Client: The target is the HTH-type transcriptional regulator GltC from Lachnospiraceae.

Target sequence: MDLHKMQYFKDVYELNSFTKAANKNFVYQSAVTQQIASIEKELGVLLFEREHGKITHTQAGKIFYQECRDILDEYEHVLEEIKNHSSHKVQIQKKLKIGFSGVMENNFIMLINEYMRRYPEVRIDFIEGSYMSLCEKLVSQEIDIIFGVACELENIPGKVWKVLFTENQKILLSRMNELAEKDVLSMDELGSQTLIVPSKDMMPSCHKKGMQLCKKTKYRMNIDFVDSFEAVKMKVASNQGITFVMNSFKTYDYDSFKKVRFCDIHFVCTLGITYLKNNKNRLIDNFSKILD

Starting minibinder: SKKVMTYEQLSKLMDKLLDAETPEDVKKALYGVPEDVADDPVVQSMRKILEKYGGEDGVNLVYSFLFLYFMFFGFFS

Backbone model:
Amino acid sequence: MDLHKMQYFKDVYELNSFTKAANKNFVYQSAVTQQIASIEKELGVLLFEREHGKITHTQAGKIFYQECRDILDEYEHVLEEIKNHSSHKVQIQKKLKIGFSGVMENNFIMLINEYMRRYPEVRIDFIEGSYMSLCEKLVSQEIDIIFGVACELENIPGKVWKVLFTENQKILLSRMNELAEKDVLSMDELGSQTLIVPSKDMMPSCHKKGMQLCKKTKYRMNIDFVDSFEAVKMKVASNQGITFVMNSFKTYDYDSFKKVRFCDIHFVCTLGITYLKNNKNRLIDNFSKILD
Amino acid sequence: SKKVMTYEQLSKLMDKLLDAETPEDVKKALYGVPEDVADDPVVQSMRKILEKYGGEDGVNLVYSFLFLYFMFFGFFS
Repeated sequence: MDLHKMQYFKDVYELNSFTKAANKNFVYQSAVTQQIASIEKELGVLLFEREHGKITHTQAGKIFYQECRDILDEYEHVLEEIKNHSSHKVQIQKKLKIGFSGVMENNFIMLINEYMRRYPEVRIDFIEGSYMSLCEKLVSQEIDIIFGVACELENIPGKVWKVLFTENQKILLSRMNELAEKDVLSMDELGSQTLIVPSKDMMPSCHKKGMQLCKKTKYRMNIDFVDSFEAVKMKVASNQGITFVMNSFKTYDYDSFKKVRFCDIHFVCTLGITYLKNNKNRLIDNFSKILD
Repeated sequence: SKKVMTYEQLSKLMDKLLDAETPEDVKKALYGVPEDVADDPVVQSMRKILEKYGGEDGVNLVYSFLFLYFMFFGFFS
């Protein structure tokens, strides 16, 4: 076992591809395959499963990835400390991986900008996914943090939840919609529209609660479930329905969109970050320092 | 200075609302929220709906409000 083998394993794990890992490391795929096979033989366990041409991670593979990432990061930190003691200006970037679902909220982007201003040595990588996929990646430590909403993230066992801010929502509709001239929409006016709603896979906890409540009201709404934010934008832009967005949501083509209030009442959502309680990445703590 | 309900507190309130059989049950659940989170904007919005509309119409609007709240909550995070 050596750092070179660990690097090949880490790259195969993160890229889900022996070929992409080989290309990243400037070697033939056969070299990567042999190094992974050597690791598996030495450990006496499989780290990957190959079924119908797809690669999946075994439980042992998930554990080994966490240890390999920690070892490789510590080695790079040691090299950085030695280089910074000399007159050399080469610095190793520290890494923070942030998961999110849908569109990144504007106030969080502003927080990231302040983070980068104070900690310019940190590289932040962003990974989009469903909340289900992001939770799996958090447990495997492929990502350090999930940014998102309390209803999906607050009560996950073994995790810390930290509130960052609250946000109001507004109705997003096409400027061609007959309701676009209004400042405020009523429930009855909403009932004449098709609601473009995130699918169960995008927001499983929120979806479950919403469907239970749908059974308790006499109001009937036309619902179109979609699996991506881009599908939402296209359907709203083509006047096929309306949706809700956070008040801070910026329309890049606001000649096509209008934001309108609902019922003169505020939908307030709580946004925050979640991370593993035992995550050793100290870069997470920098968010607390910025919020001071 | 105003406290916001945790998701767990909101989920418990929602369970009481789903179990409610009469408009009075809904009112009892909403006004039975602990004082330290009674100023939560979601709680206050539902109370304002009941004060403005009352009766079964108010209750239907409370359920519709919560339905929209959960279906669209954090859609763009």

Consultant: Every structure and outcome here is a computed prediction, with no lab measurement behind it.

Client: Does the binder's M14T mutant bind more tightly than the starting design?

Consultant: Yes, it is predicted to, so it becomes the best design so far. In helix 1, threonine rests against the target's K209 and L213, just as methionine does. A shorter side chain evidently suffices, though the contacts don't explain the gain.

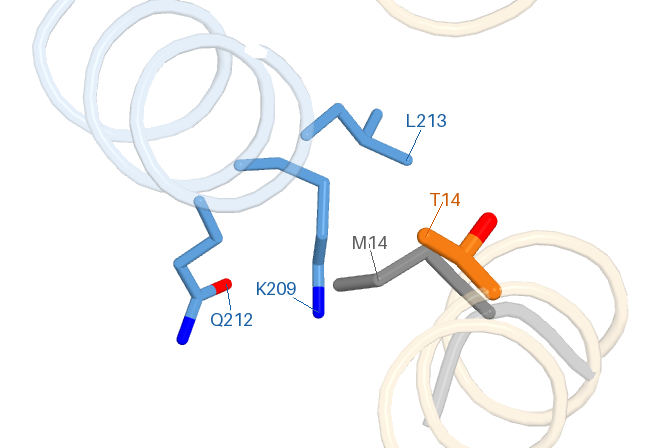
M14T beside the target's K209, Q212 and L213, with the old side chain gray, the new one orange and target residues blue. Only one of the repeated predictions is pictured each time, with dashes for its possible hydrogen bonds; a bond that most other predictions lack is treated as absent in the text.

Client: Would adding F72Y make a stronger or a weaker candidate?

Consultant: Neither; it is predicted to be equivalent, so F72 stays. Both rings sit in helix 4 against the target's V197, T243 and F244. Tyrosine adds a hydrogen bond to the target's I196 backbone, but burying a hydroxyl may cost as much as that bond returns.

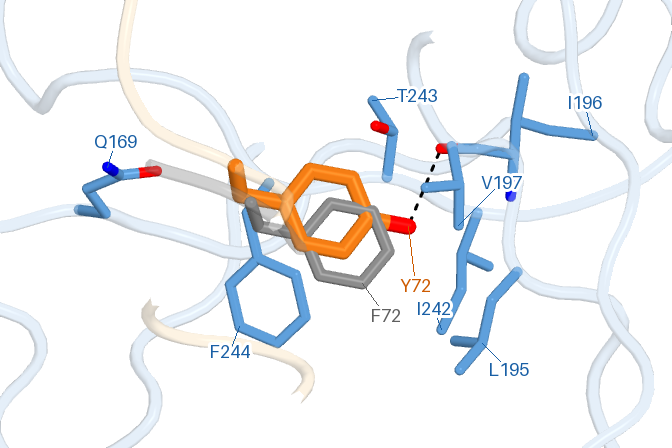
F72Y among the target's L195, I196, V197, T243 and F244.

Client: Do Y69K and F70W together hurt or help?

Consultant: They help predicted binding, and both are carried forward. In helix 4, lysine keeps tyrosine's contact with the target's F267 and its hydrogen bond to the V268 backbone. Tryptophan meets the target's K209 and L213, as phenylalanine does. Its broader ring may cover them better, but neither substitution can be credited alone.

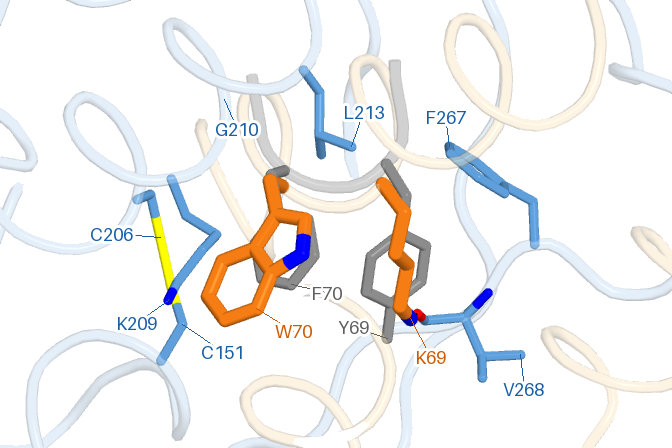
Y69K and F70W with the target's K209, L213, F267 and V268.

Client: On that new background, does F72Y compromise recognition?

Consultant: No, predicted recognition is unaffected, and the substitution is left out. The ring keeps its neighbours and again bonds to the target's I196 backbone, while the binder's S77 loses a hydrogen bond to the target's M104 backbone.

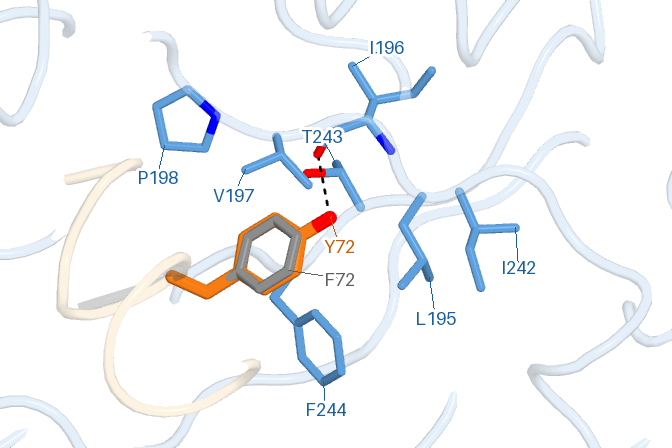
F72Y near the target's I196, V197, P198 and F244.

Client: Does the T14A, K69V mutant bind more tightly than the best design so far?

Consultant: No, less tightly in the prediction, so both are dropped. Alanine only grazes the target's K209 and no longer reaches L213. Valine still touches the target's F267 but cannot donate a side-chain hydrogen bond to the V268 backbone. Either loss could be responsible.

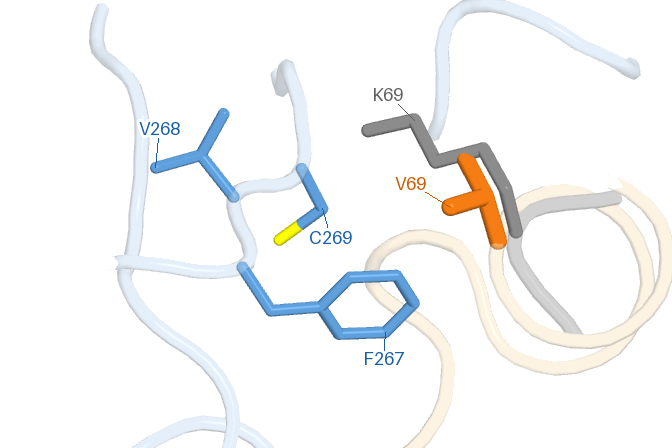
K69V beside the target's F267, V268 and C269.

Client: Would L17M with F73M be a stronger or a weaker candidate?

Consultant: It looks equivalent as modelled, and neither is kept. Binder position 17, in helix 1, only brushes the target's K216 either way. In helix 4, M73 takes over phenylalanine's contacts with the target's C151 and C206, suggesting that a flexible hydrophobic chain can replace the ring.

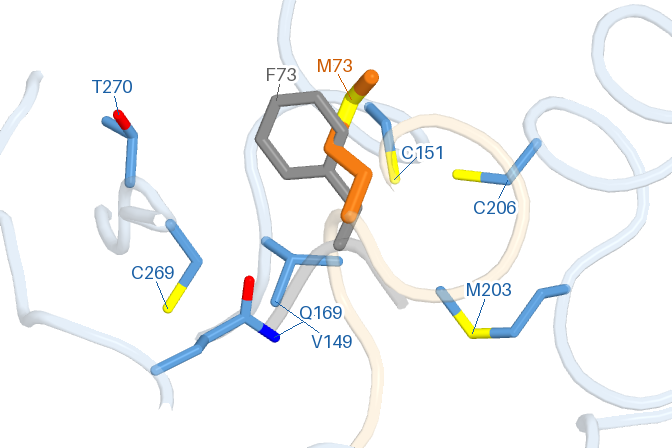
F73M near the target's V149, C151 and C206.

Client: Does pairing E56R with M71H hurt or help?

Consultant: It hurts predicted binding badly, and the mutant is discarded. Both sit in helix 4. Arginine gives up glutamate's salt bridge with the target's K218 and finds no lasting partner. Histidine, like methionine, lies against the target's V197 and G210, but puts a polar ring in largely nonpolar surroundings. Charge reversal and polar burial are both plausible causes.

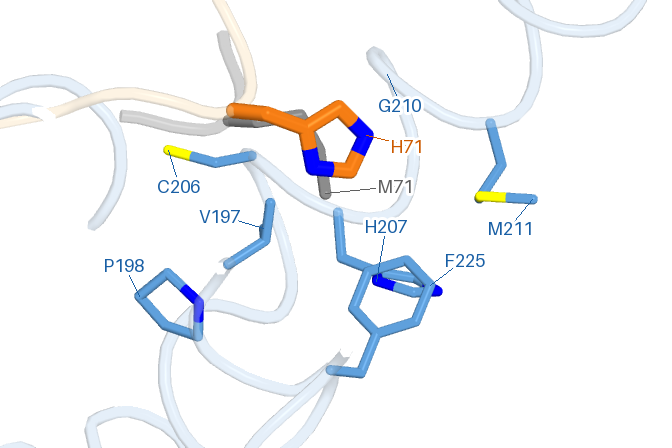
M71H among the target's V197, H207, G210 and F225.

Client: Does F75V compromise recognition?

Consultant: No, recognition is expected to hold steady, and F75 stays. In the loop after helix 4, phenylalanine touches the target's P198, M202, M203 and V232, whereas valine meets F229 instead. A smaller hydrophobic side chain apparently serves here too.

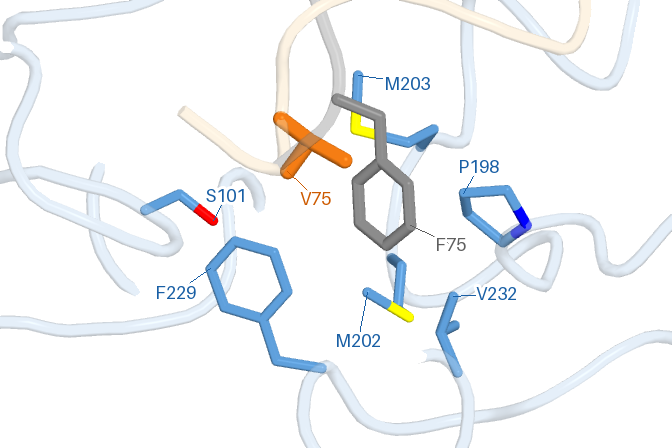
F75V with the target's P198, M202, M203, F229 and V232.

Client: Does the P41A, E56S mutant bind more tightly?

Consultant: No, about as tightly by prediction, so it is set aside. In helix 3, proline skims the target's I265 and H266, and alanine skims just H266. Serine forfeits the salt bridge to the target's K218, so that bridge seems dispensable. This points toward histidine in the E56R, M71H mutant, although arginine could still be repelled where serine is not.

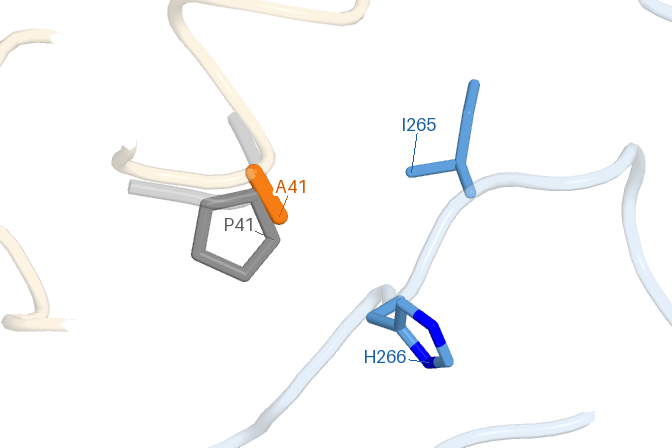
P41A beside the target's I265 and H266.

Client: Would Y7F make a stronger or a weaker candidate?

Consultant: Neither, the prediction suggests, and Y7 remains. This helix 1 ring still lies against the target's A150, C151 and E154, though contact with N155 and a backbone hydrogen bond to E154 disappear. The hydroxyl seems unnecessary.

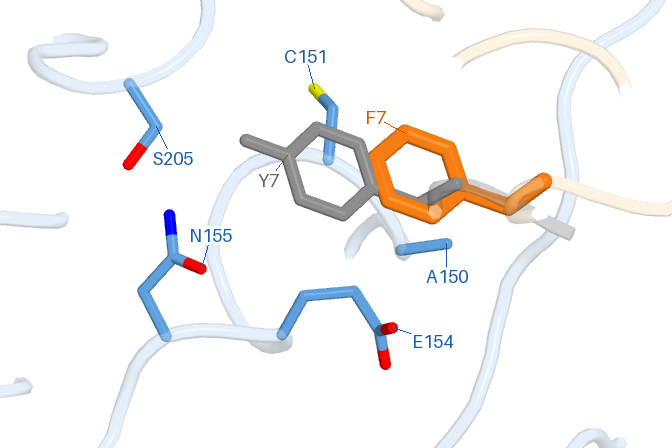
Y7F near the target's A150, C151, E154 and N155.

Client: Do S11D and S64F hurt or help?

Consultant: They help, according to the prediction, and this mutant becomes the best design so far. In helix 1, aspartate turns serine's hydrogen bond with the target's K209 into a salt bridge. In helix 4, phenylalanine sacrifices a hydrogen bond to the target's T217 but reaches M187 as well as Y219 and M221. Charge pairing and fuller hydrophobic packing may both contribute.

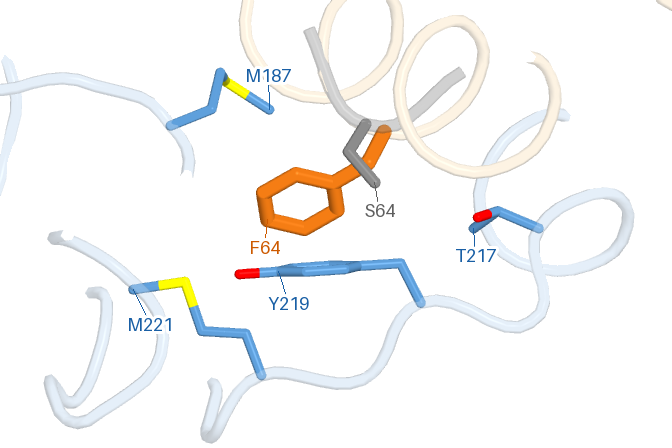
S64F among the target's M187, T217, Y219 and M221.

Client: Does V37I with F72Y compromise recognition?

Consultant: No, modelled recognition is unchanged, and neither is adopted. Binder position 37 is in a loop, with no persistent target contact before or after. Y72 gains hydrogen bonds to the target's T243 and the I196 backbone, with no evident benefit.

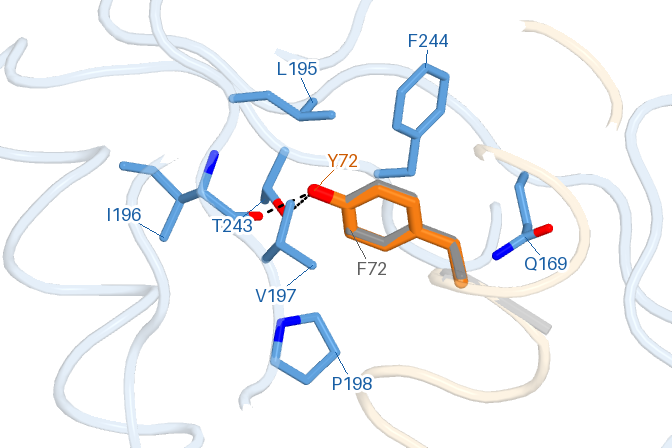
F72Y with the target's L195, I196, V197 and T243.

Client: Does the L61A, F72Y mutant bind more tightly?

Consultant: No, it is predicted to match the best design so far, which stands. In helix 4, leucine leans on the target's Y219, while alanine only just reaches Y219 and M187. Y72 again bonds to the target's I196 backbone. Since F72Y looks neutral elsewhere, the leucine probably contributes little.

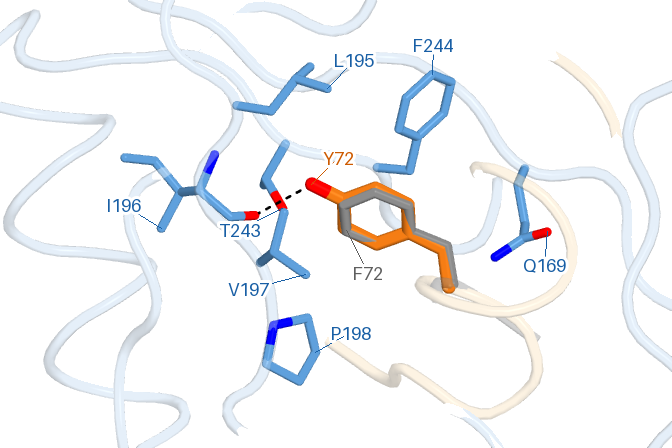
F72Y beside the target's I196, V197, P198 and F244.

Client: Would K2S be a stronger or a weaker candidate?

Consultant: It is computed to be equivalent, so K2 stays. Neither side chain in this N-terminal loop holds any contact with the target. The salt bridge from binder E56 to target K218 also lapses, again without apparent cost.

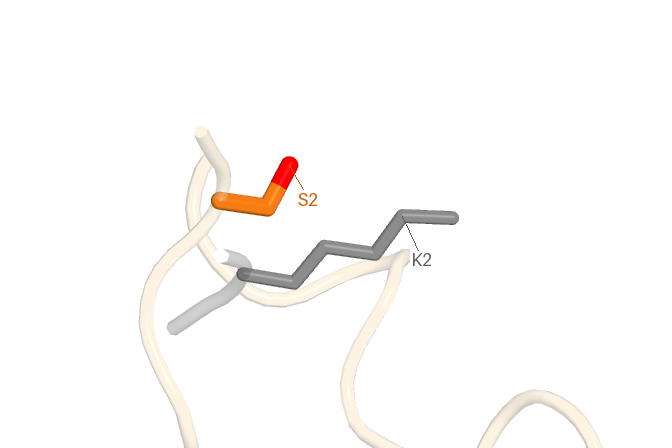
K2S, with the old binder laid onto the new pose and no target residue close enough to draw.

Client: Does combining K48I with F72Y hurt or help?

Consultant: Neither, in the prediction, so both are left out. In helix 3, isoleucine settles against the target's I265, which lysine hardly reaches, and Y72 bonds to the target's T243 and the I196 backbone. These added contacts bring no discernible gain.

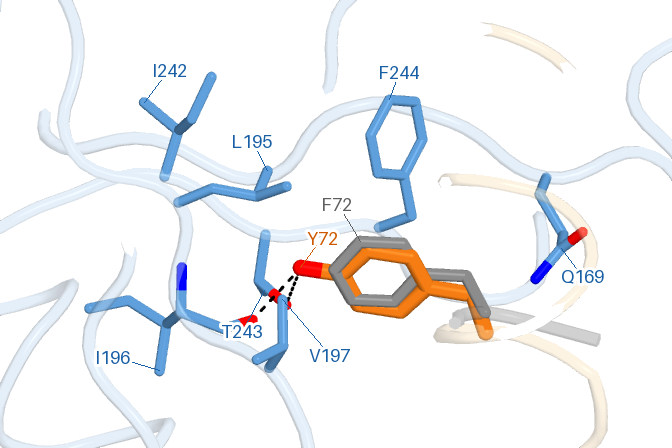
F72Y among the target's L195, I196, T243 and F244.

Client: Which design is best overall?

Consultant: The one carrying S11D, M14T, S64F, Y69K and F70W. It is predicted to bind far better than the starting design, with a confidently modelled interface.

Its sequence is: SKKVMTYEQLDKLTDKLLDAETPEDVKKALYGVPEDVADDPVVQSMRKILEKYGGEDGVNLVYFFLFLKWMFFGFFS

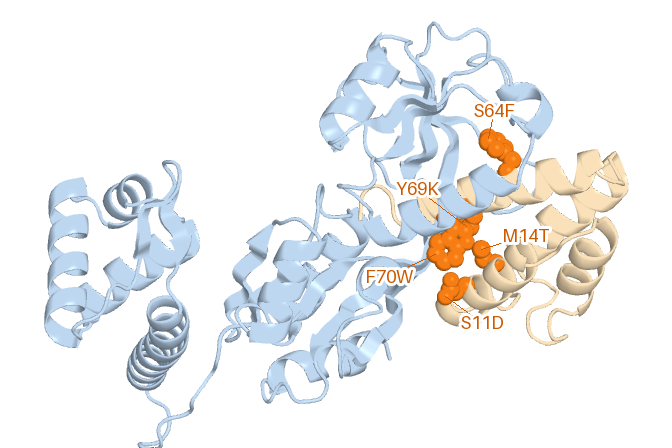
The final complex, with the target pale blue, the binder pale orange and side chains that differ from the start as orange spheres.

Client: What does this target want from a binder?

Consultant: The predictions favor a largely hydrophobic helix 4 and tail, supported by helix 1. Binder F64, F65, F67, L68, M71, F72 and F76 cover a target surface that includes M187, V197, C214, F229, F244 and F262, though several of these positions are never varied. Position 72 accepts either phenylalanine or tyrosine, 73 tolerates methionine, and 75 tolerates valine.

Around the target's K209 and L213, the favored binder has aspartate at 11, threonine at 14 and tryptophan at 70. At 69 it has a long hydrogen-bond donor reaching the target's V268 backbone. The preferences at 11, 64, 69 and 70 all come from paired substitutions, so their individual value is uncertain.

The predictions argue against histidine at 71 combined with arginine at 56, and against shortening 14 to alanine while removing the donor at 69. Extra hydrogen bonds from 72, and the substitutions tried at outlying positions 2, 17, 37, 41 and 48, offer no predicted advantage.